# Changing a nanobody against Fe2+ transport system protein A

The target is Fe2+ transport system protein A from the Bacteroidota/Chlorobiota group: MNLSELAIGESATISAFTDQEMSVKLMEMGCLPGESVKLEQVAPLGDPIAITVAGYKLSLRKSEAATVLLTK

The starting binder is a nanobody: QVQLVESGGGVVQPGRSLRLSCAASGFTISSYFMGWYRQAPGKQRELVASIVGSRGHTNYADSVKGRFTISRDNSKNTMYLQMNSLKPEDTAVYYCARKIEYTLDDDEDNYYWGQGTQVTVSS

In silico complex, binder last:
């Protein structure tokens, strides 16, 4: 599953990335393999989403979140 | 109003150490993406180290891993960059920065910037 598929309030662990260029930006923001993420909010139009990661909220477009693979 | 003031730069010999400080005002640093960037003559500004979130997740450029340490003292609202084993290629103006919007947007206009402090490493 990927991060864009999380339900509000659901948590999961980052396992891998599908986009090398995007992964550099994600990891700089604390989105590392092994890090826990939780979906907090979805904007009224369904995009962007807000997650909690590394102790803070990060706003992602769904297209960015889809590049993040998860495990439970 | 957000202000960032760097200090601690100087001229040092290779192998020596410096500690940079970034005093922040107008916001509390503990929850923000804060970073140290540098720009050498004729080069693009590049990320050196960053710290984000309440847990203080850190990230480093490959060229400084093991030599530089980013930290913060939330009681003083100050971020630090400890620079050990300095090399001539570390010569640059060093800037502290805070990301404005918590997105993956890395454009320079998505940051507040300090005025910079010069670090020169030469024999």
């Amino acid at each position: 599953m990927n991060l864009s598929e999380l339900a509000i309030g659901e948590s999961a662990t980052i396992s891998a990335f599908t986009d090398q260029e995007m992964s550099v930006k994600l990891m700089e923001m604390g989105c590392l393999p092994g890090e826990s993420v939780k979906l907090e909010q979805v904007a009224p139009l369904g995009d962007p989403i807000a997650i909690t990661v590394a102790g803070y909220k990060l706003s992602l477009r769904k297209s960015e979140a889809a590049t993040v693979l998860l495990t439970k | 109003q957000v202000q960032l003031v760097e200090s601690g730069g100087g001229v040092v010999q290779p192998g020596r150490s410096l500690r940079l400080s970034c005093a922040a005002s107008g916001f509390t640093i503990s929850s923000y993406f804060m970073g140290w960037y540098r720009q050498a003559p004729g080069k693009q500004r590049e990320l050196v180290a960053s710290i984000v979130g309440s847990r203080g997740h850190t990230n480093y450029a490959d060229s400084v891993k093991g030599r530089f340490t980013i930290s913060r003292d939330n009681s003083k609202n100050t971020m630090y960059l400890q620079m050990n084993s300095l090399k001539p290629e570390d010569t640059a103006v060093y800037y502290c920065a805070r990301k404005i919007e918590y997105t993956l947007d890395d454009d320079e206009d998505n940051y507040y910037w300090g005025q910079g402090t010069q670090v020169t490493v030469s024999s």

The target's site combines helical residues, including Lys25, Leu26, Glu28 and Met29, with a loop at Ala54 and Gly55 and a strand from Tyr56 to Leu60. Numbering runs sequentially along each chain, without an antibody scheme. Every structure and outcome here is predicted, and none is measured. Each mutant is built on and compared with the parent sequence, the best design so far.

## Ser50 to Asn, Arg55 to Phe, His57 to Leu

In the binder's CDR2 loop, Ser50 grazes target Glu28, Arg55 forms a salt bridge with target Glu35, and His57 rests on target Gly30 and Leu32. Are these changes a help, a hindrance, or neither?

Prediction: A hindrance. No reliable binding pose emerges, perhaps because phenylalanine cannot keep the salt bridge and leucine lacks histidine's polar ring.

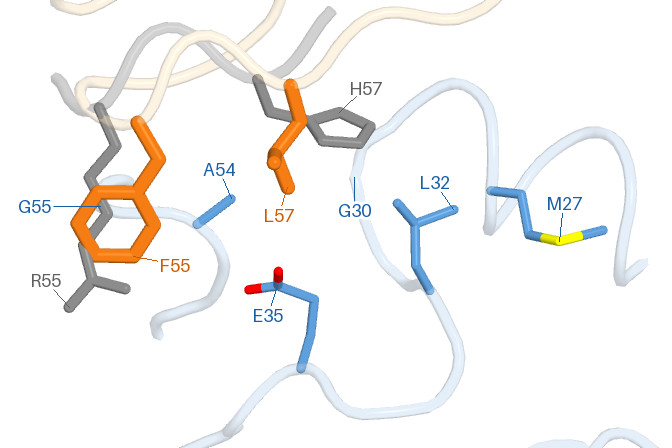
His57 to Leu and Arg55 to Phe (old side chains gray, new orange) appear by target Leu32, Glu35 and Ala54 (blue). Dashes in these pictures mark polar contacts in a single prediction; some don't hold up in repeat predictions, and the text doesn't count them.

## Ser50 to Gln, Asp106 to Trp

Binder Ser50 and CDR3's Asp106 only brush target Glu28 and Lys25, respectively. Which bin fits this mutant: stronger binder, weaker binder, or no change?

Prediction: Much weaker binder. Its placement is uncertain, but both replacements are larger and may crowd the target helix.

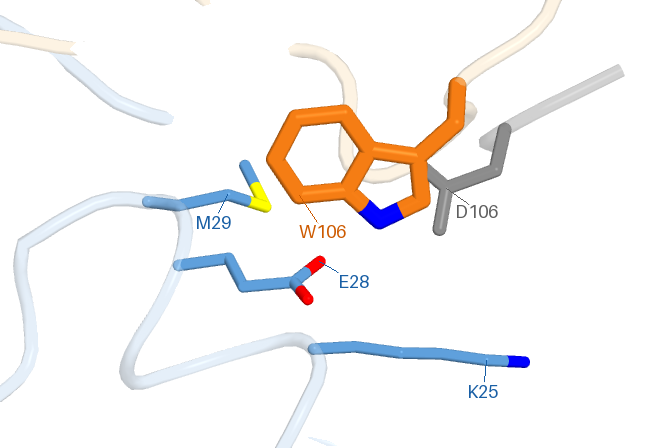
Asp106 to Trp appears beside target Lys25, Glu28 and Met29.

## Phe33 to Tyr, Tyr102 to Phe

CDR1's Phe33 lies against target Met29. CDR3's Tyr102 leans on target Tyr56 and shares a backbone hydrogen bond with target Ser59. With these rings swapped, would the binder hold more firmly?

Prediction: No, about as firmly as before. The contacts persist, suggesting that neither hydroxyl matters much.

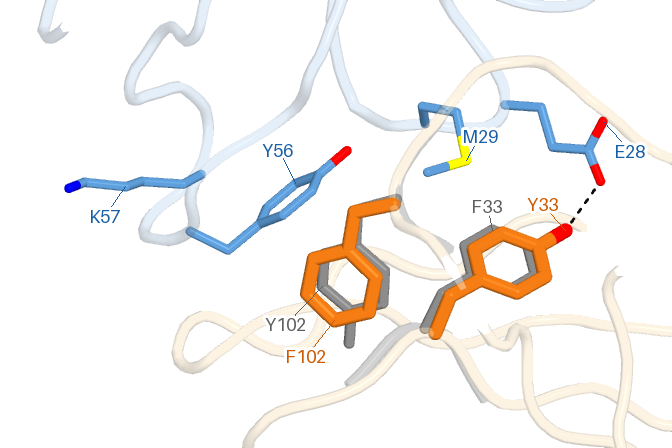
Tyr102 to Phe and Phe33 to Tyr are drawn with target Met29 and Tyr56.

## Ser31 to Ile, Asp106 to Glu

CDR1's Ser31 skims target Tyr56, as binder Asp106 does target Lys25. Is this mutant a poorer binder than the parent sequence?

Prediction: No, an equivalent binder. Ile31 finds no lasting contact. The longer Glu106 reaches target Lys25 but approaches the negatively charged target Glu28, so gain and repulsion may cancel.

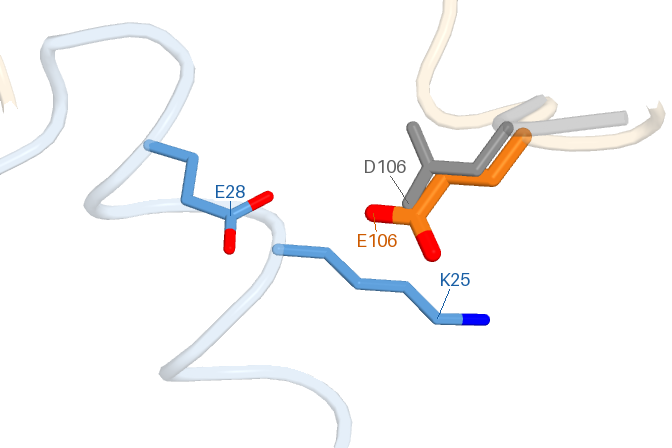
Asp106 to Glu appears with target Lys25 and Glu28.

## His57 to Trp, Leu104 to His

Binder His57 covers target Gly30 and Leu32, while CDR3's Leu104 nestles among target Lys25, Leu26, Met29, Leu60 and Glu64. What is your verdict: help, hindrance, or neither?

Prediction: A large hindrance. No dependable pose results. Polar histidine probably suits leucine's largely greasy pocket poorly, though the bulky tryptophan may share the blame.

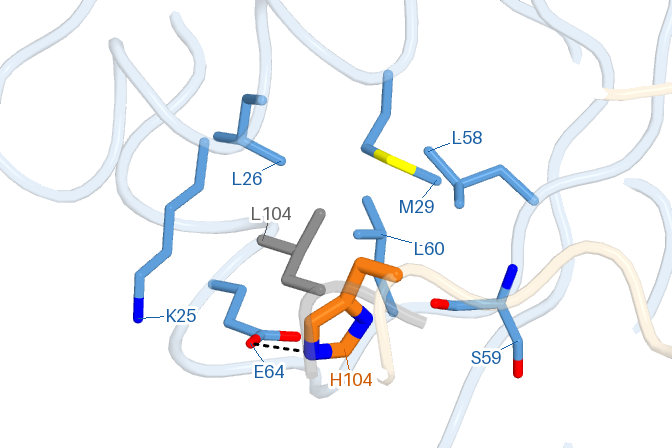
Leu104 to His is shown among target Leu26, Met29 and Leu60.

## Lys99 to Met, Thr103 to Phe, Asp106 to Glu

In CDR3, Lys99 presses on target Met29, Thr103 grazes target Met29, Leu58 and Ser59, and Asp106 brushes target Lys25. Would you sort this as stronger, weaker, or unchanged?

Prediction: Weaker binder. The new contacts are unresolved. Glu106 is tolerated in an earlier mutant, so suspicion falls on the lost charge at 99 or the added bulk at 103.

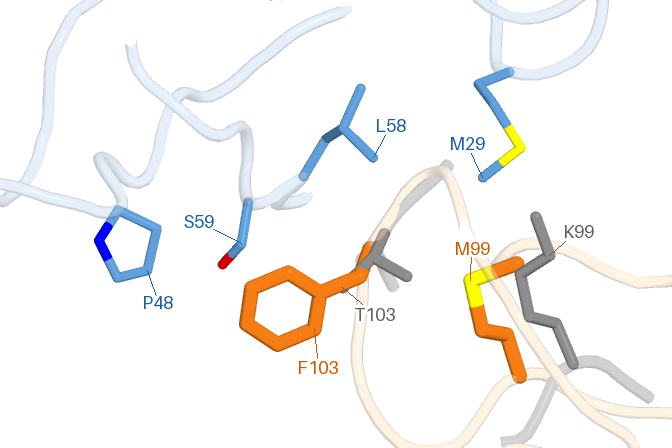
Thr103 to Phe and Lys99 to Met appear near target Met29, Leu58 and Ser59.

## Val52 to Tyr, Gly53 to Trp, Leu104 to Phe

In CDR2, Val52 touches target Met29 and Tyr56, and Gly53 skirts target Ala54 and Tyr56. Binder Leu104 occupies its pocket. Would aromatic rings at all three hold the target more firmly?

Prediction: No, far less firmly. The binder cannot be placed with confidence, plausibly because the rings overfill spaces suited to smaller residues.

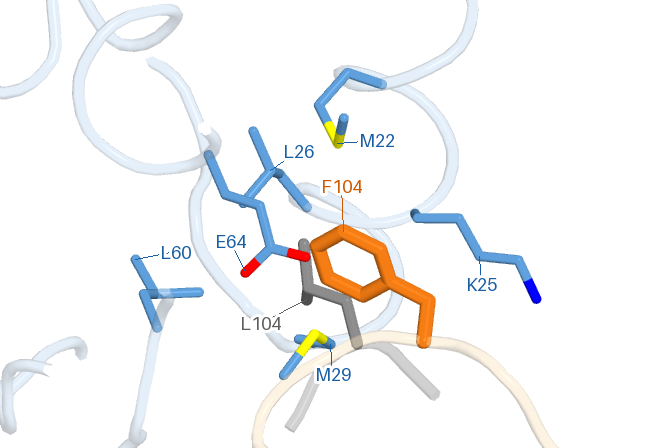
Leu104 to Phe is drawn among target Met22, Leu26, Met29 and Leu60.

## Gly53 to Ala, Leu104 to Ile

Binder Gly53, near target Ala54, gains a methyl group, while Leu104, against target Leu26 and Leu60, has its branch moved toward the backbone. Is this a poorer binder than the parent sequence?

Prediction: Yes, a poorer binder. No trustworthy pose appears. Exact pocket shape, glycine's backbone freedom, or both may matter.

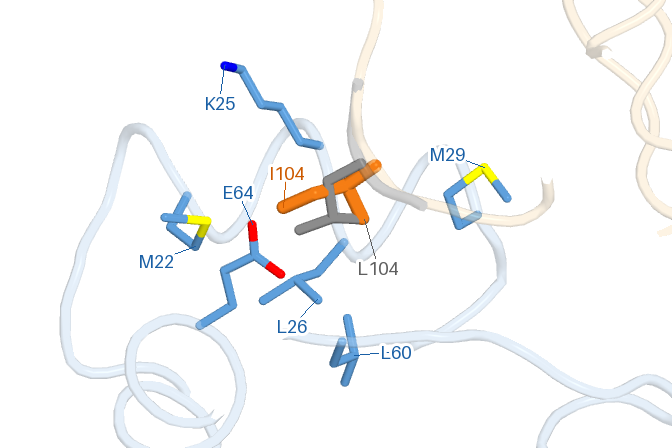
Leu104 to Ile appears with target Leu26, Met29 and Leu60.

## Arg55 to Asn, Thr103 to Leu

Binder Arg55 pairs with target Glu35 and touches target Ala54, while Thr103 lightly meets the target strand. Do these changes help, hinder, or do neither?

Prediction: They hinder. With the pose uncertain, the lost salt bridge and the larger side chain at 103 are both possible causes.

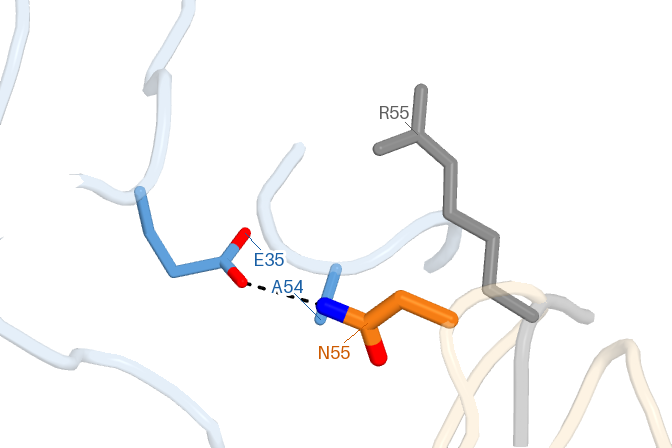
Arg55 to Asn is shown beside target Glu35 and Ala54.

## Arg55 to Ile, Tyr102 to Pro

Binder Arg55 offers a positive charge to target Glu35, and Tyr102 offers a ring to target Tyr56. Where does replacing both belong: stronger binder, weaker binder, or no change?

Prediction: Much stronger binder, and the new parent sequence. Ile55 touches target Ala54 and gains a backbone hydrogen bond to it, while Pro102 keeps the backbone bond to target Ser59. The salt bridge and ring contact disappear, as does binder Asn59's packing against target Glu28. Better backbone fit may outweigh those losses, though neither change is tested alone.

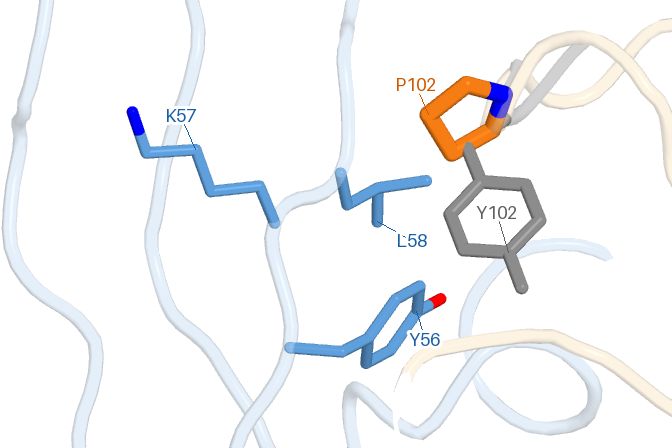
Tyr102 to Pro appears alongside target Tyr56, Lys57 and Leu58.

## Ile55 to Arg, Pro102 to Asn, Tyr111 to Phe

Binder Ile55 and Pro102 make backbone bonds to target Ala54 and Ser59, respectively, and CDR3's Tyr111 has no stable contact. Would these replacements grip the target more firmly?

Prediction: Yes, more firmly, and this becomes the parent sequence. Arg55 regains the salt bridge to target Glu35 while keeping the backbone bond. Asn102 also keeps its backbone bond, touches target Tyr56 and hydrogen-bonds to the backbone of target Lys57. Binder Asn59 gains a hydrogen bond to target Glu28. These polar contacts probably explain the gain, since Phe111 still finds no steady partner.

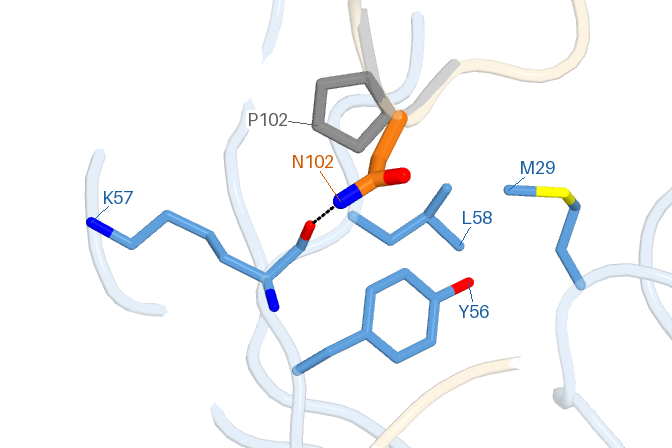
Pro102 to Asn is drawn with target Tyr56, Lys57 and Leu58.

## Ser54 to Asp, Ile100 to Lys

CDR2's Ser54 hydrogen-bonds to the backbone of target Ala54 and Gly55, whereas CDR3's Ile100 makes no lasting contact. Is this mutant poorer than the parent sequence?

Prediction: No, an equivalent binder. Lys100 stays unengaged. Asp54 retains the bond to target Ala54 and merely touches target Gly55, suggesting that the second bond is dispensable.

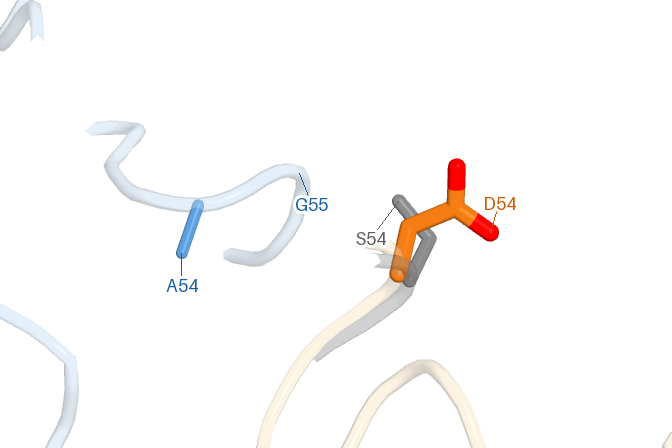
Ser54 to Asp appears by target Ala54 and Gly55.

## Ser30 to Thr, Asn102 to Tyr, Thr103 to Pro

CDR1's Ser30 grazes target Gly55 and Tyr56. Binder Asn102 bonds to the target strand, which Thr103 only brushes. How do you judge these changes: help, hindrance, or neither?

Prediction: A large hindrance. Thr30 behaves as before, but Pro103 loses contact and Tyr102 moves onto target Pro48, Ser59, Leu60 and Arg61. Binder Glu101 takes over the backbone bond to target Ser59, and CDR2's contacts rearrange. Because tyrosine at 102 keeps that bond in the starting binder, proline is the likelier cause of the slip.

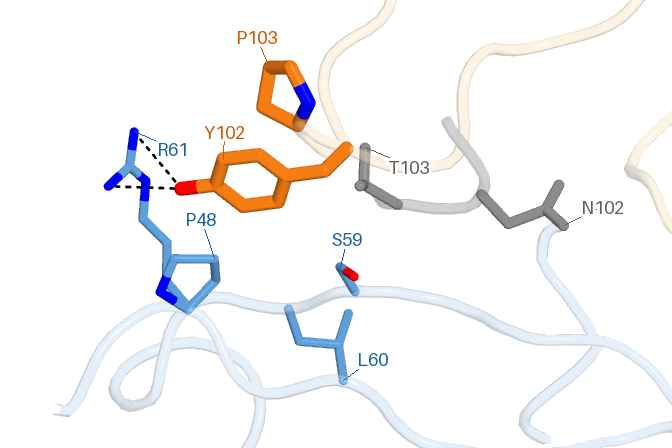
Asn102 to Tyr and Thr103 to Pro appear near target Pro48, Ser59 and Arg61, with the old binder laid onto the new pose.

## Gly53 to Val, Ser54 to Val

Binder Gly53 and Ser54 lie along the target loop at Ala54 and Gly55, with Ser54 supplying hydrogen bonds. Do two valines make a stronger binder, a weaker one, or no change?

Prediction: Much weaker binder. Val53 just reaches target Ala54 and Val54 disengages. Binder Arg55 and Asn59 lose their hydrogen bonds to target Ala54 and Glu28, respectively. Branching beside the backbone probably distorts CDR2.

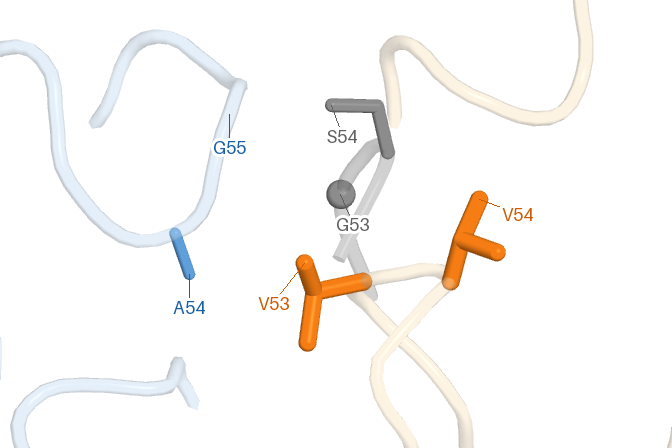
Ser54 to Val and Gly53 to Val appear by target Ala54 and Gly55, with the old binder overlaid on the new pose.

## Ser31 to Asp, Ser54 to Asp

Binder Ser31 skims target Tyr56, and Ser54 bonds to the target loop. With two aspartates instead, would the binder hold more firmly?

Prediction: No, about as firmly. Asp31 remains marginal, and Asp54 again keeps its bond to target Ala54. Binder Leu104 gains contact with target Met22 while Arg55 loses packing against target Glu35, shifts that may balance.

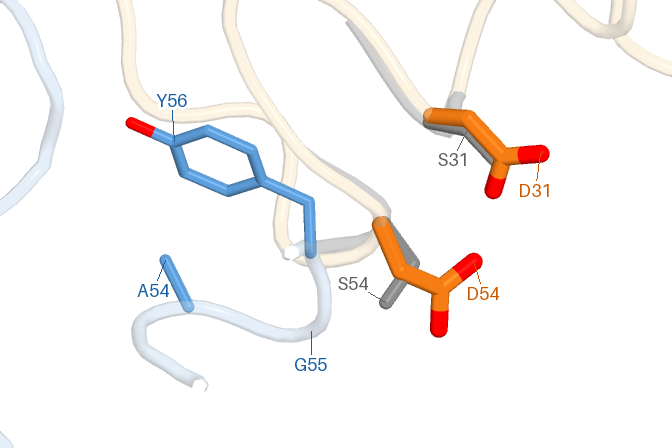
Ser54 to Asp and Ser31 to Asp are shown with target Ala54, Gly55 and Tyr56.

## Ser31 to Glu, Glu101 to Asp, Thr103 to Leu

Binder Ser31 and Thr103 lightly touch the target strand, and CDR3's Glu101 has no regular partner. Is this mutant a poorer binder than the parent sequence?

Prediction: Yes, a poorer binder. Glu31 and Asp101 add no contacts, Leu103 settles against target Ser59, and binder Asn59 loses its bond to target Glu28. Bulk at 103 may nudge the binder aside, although no mutant isolates it.

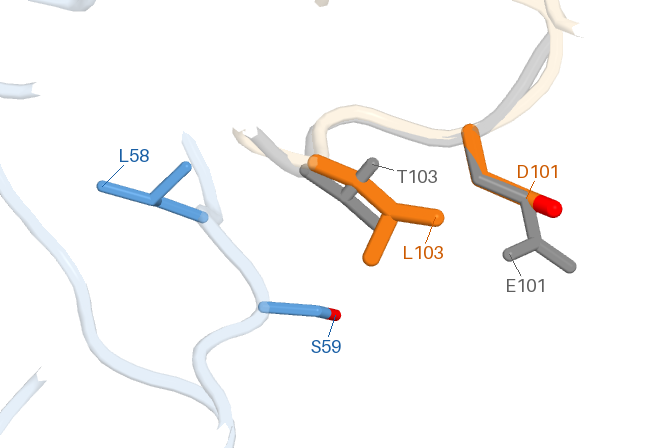
Thr103 to Leu and Glu101 to Asp appear with target Leu58 and Ser59.

## What this target wants from a binder

The best design overall is: QVQLVESGGGVVQPGRSLRLSCAASGFTISSYFMGWYRQAPGKQRELVASIVGSRGHTNYADSVKGRFTISRDNSKNTMYLQMNSLKPEDTAVYYCARKIENTLDDDEDNFYWGQGTQVTVSS

It differs from the start only by Tyr102 to Asn and Tyr111 to Phe, yet is predicted to bind far better, with a confidently modelled interface.

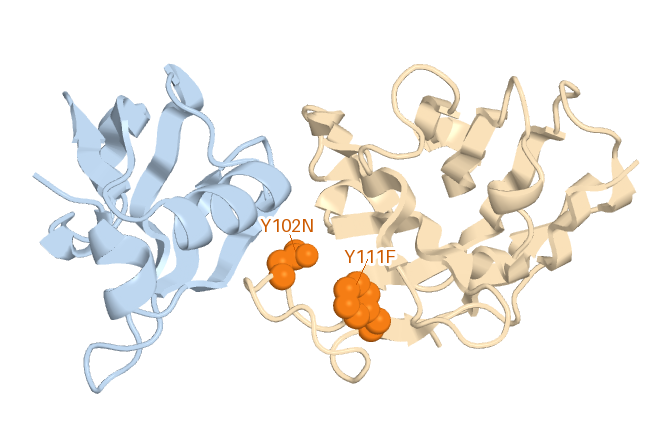
The final complex shows the target in pale blue and the binder in pale orange, with side chains that differ from the start as orange spheres.

The predictions favor a nonpolar center, with binder Leu104 in the pocket by target Leu26 and Leu60, and binder Phe33, Val52 and Lys99 around target Met29. Tyrosine also appears acceptable at 33.

Around that center, they favor hydrogen bonds to the target's backbone: a small amide at binder 102 against the strand, serine or aspartate at 54 against the loop, and His57 reaching target Met27. Binder Asn59 and Arg55 suit target Glu28 and Glu35, respectively, although the salt bridge seems optional.

They disfavor mutants that replace binder Leu104 or His57, enlarge Ser50 or Gly53, put valine at 54, or put bulk or proline at 103. Each of these changes comes with others, so the individual warnings remain inferences.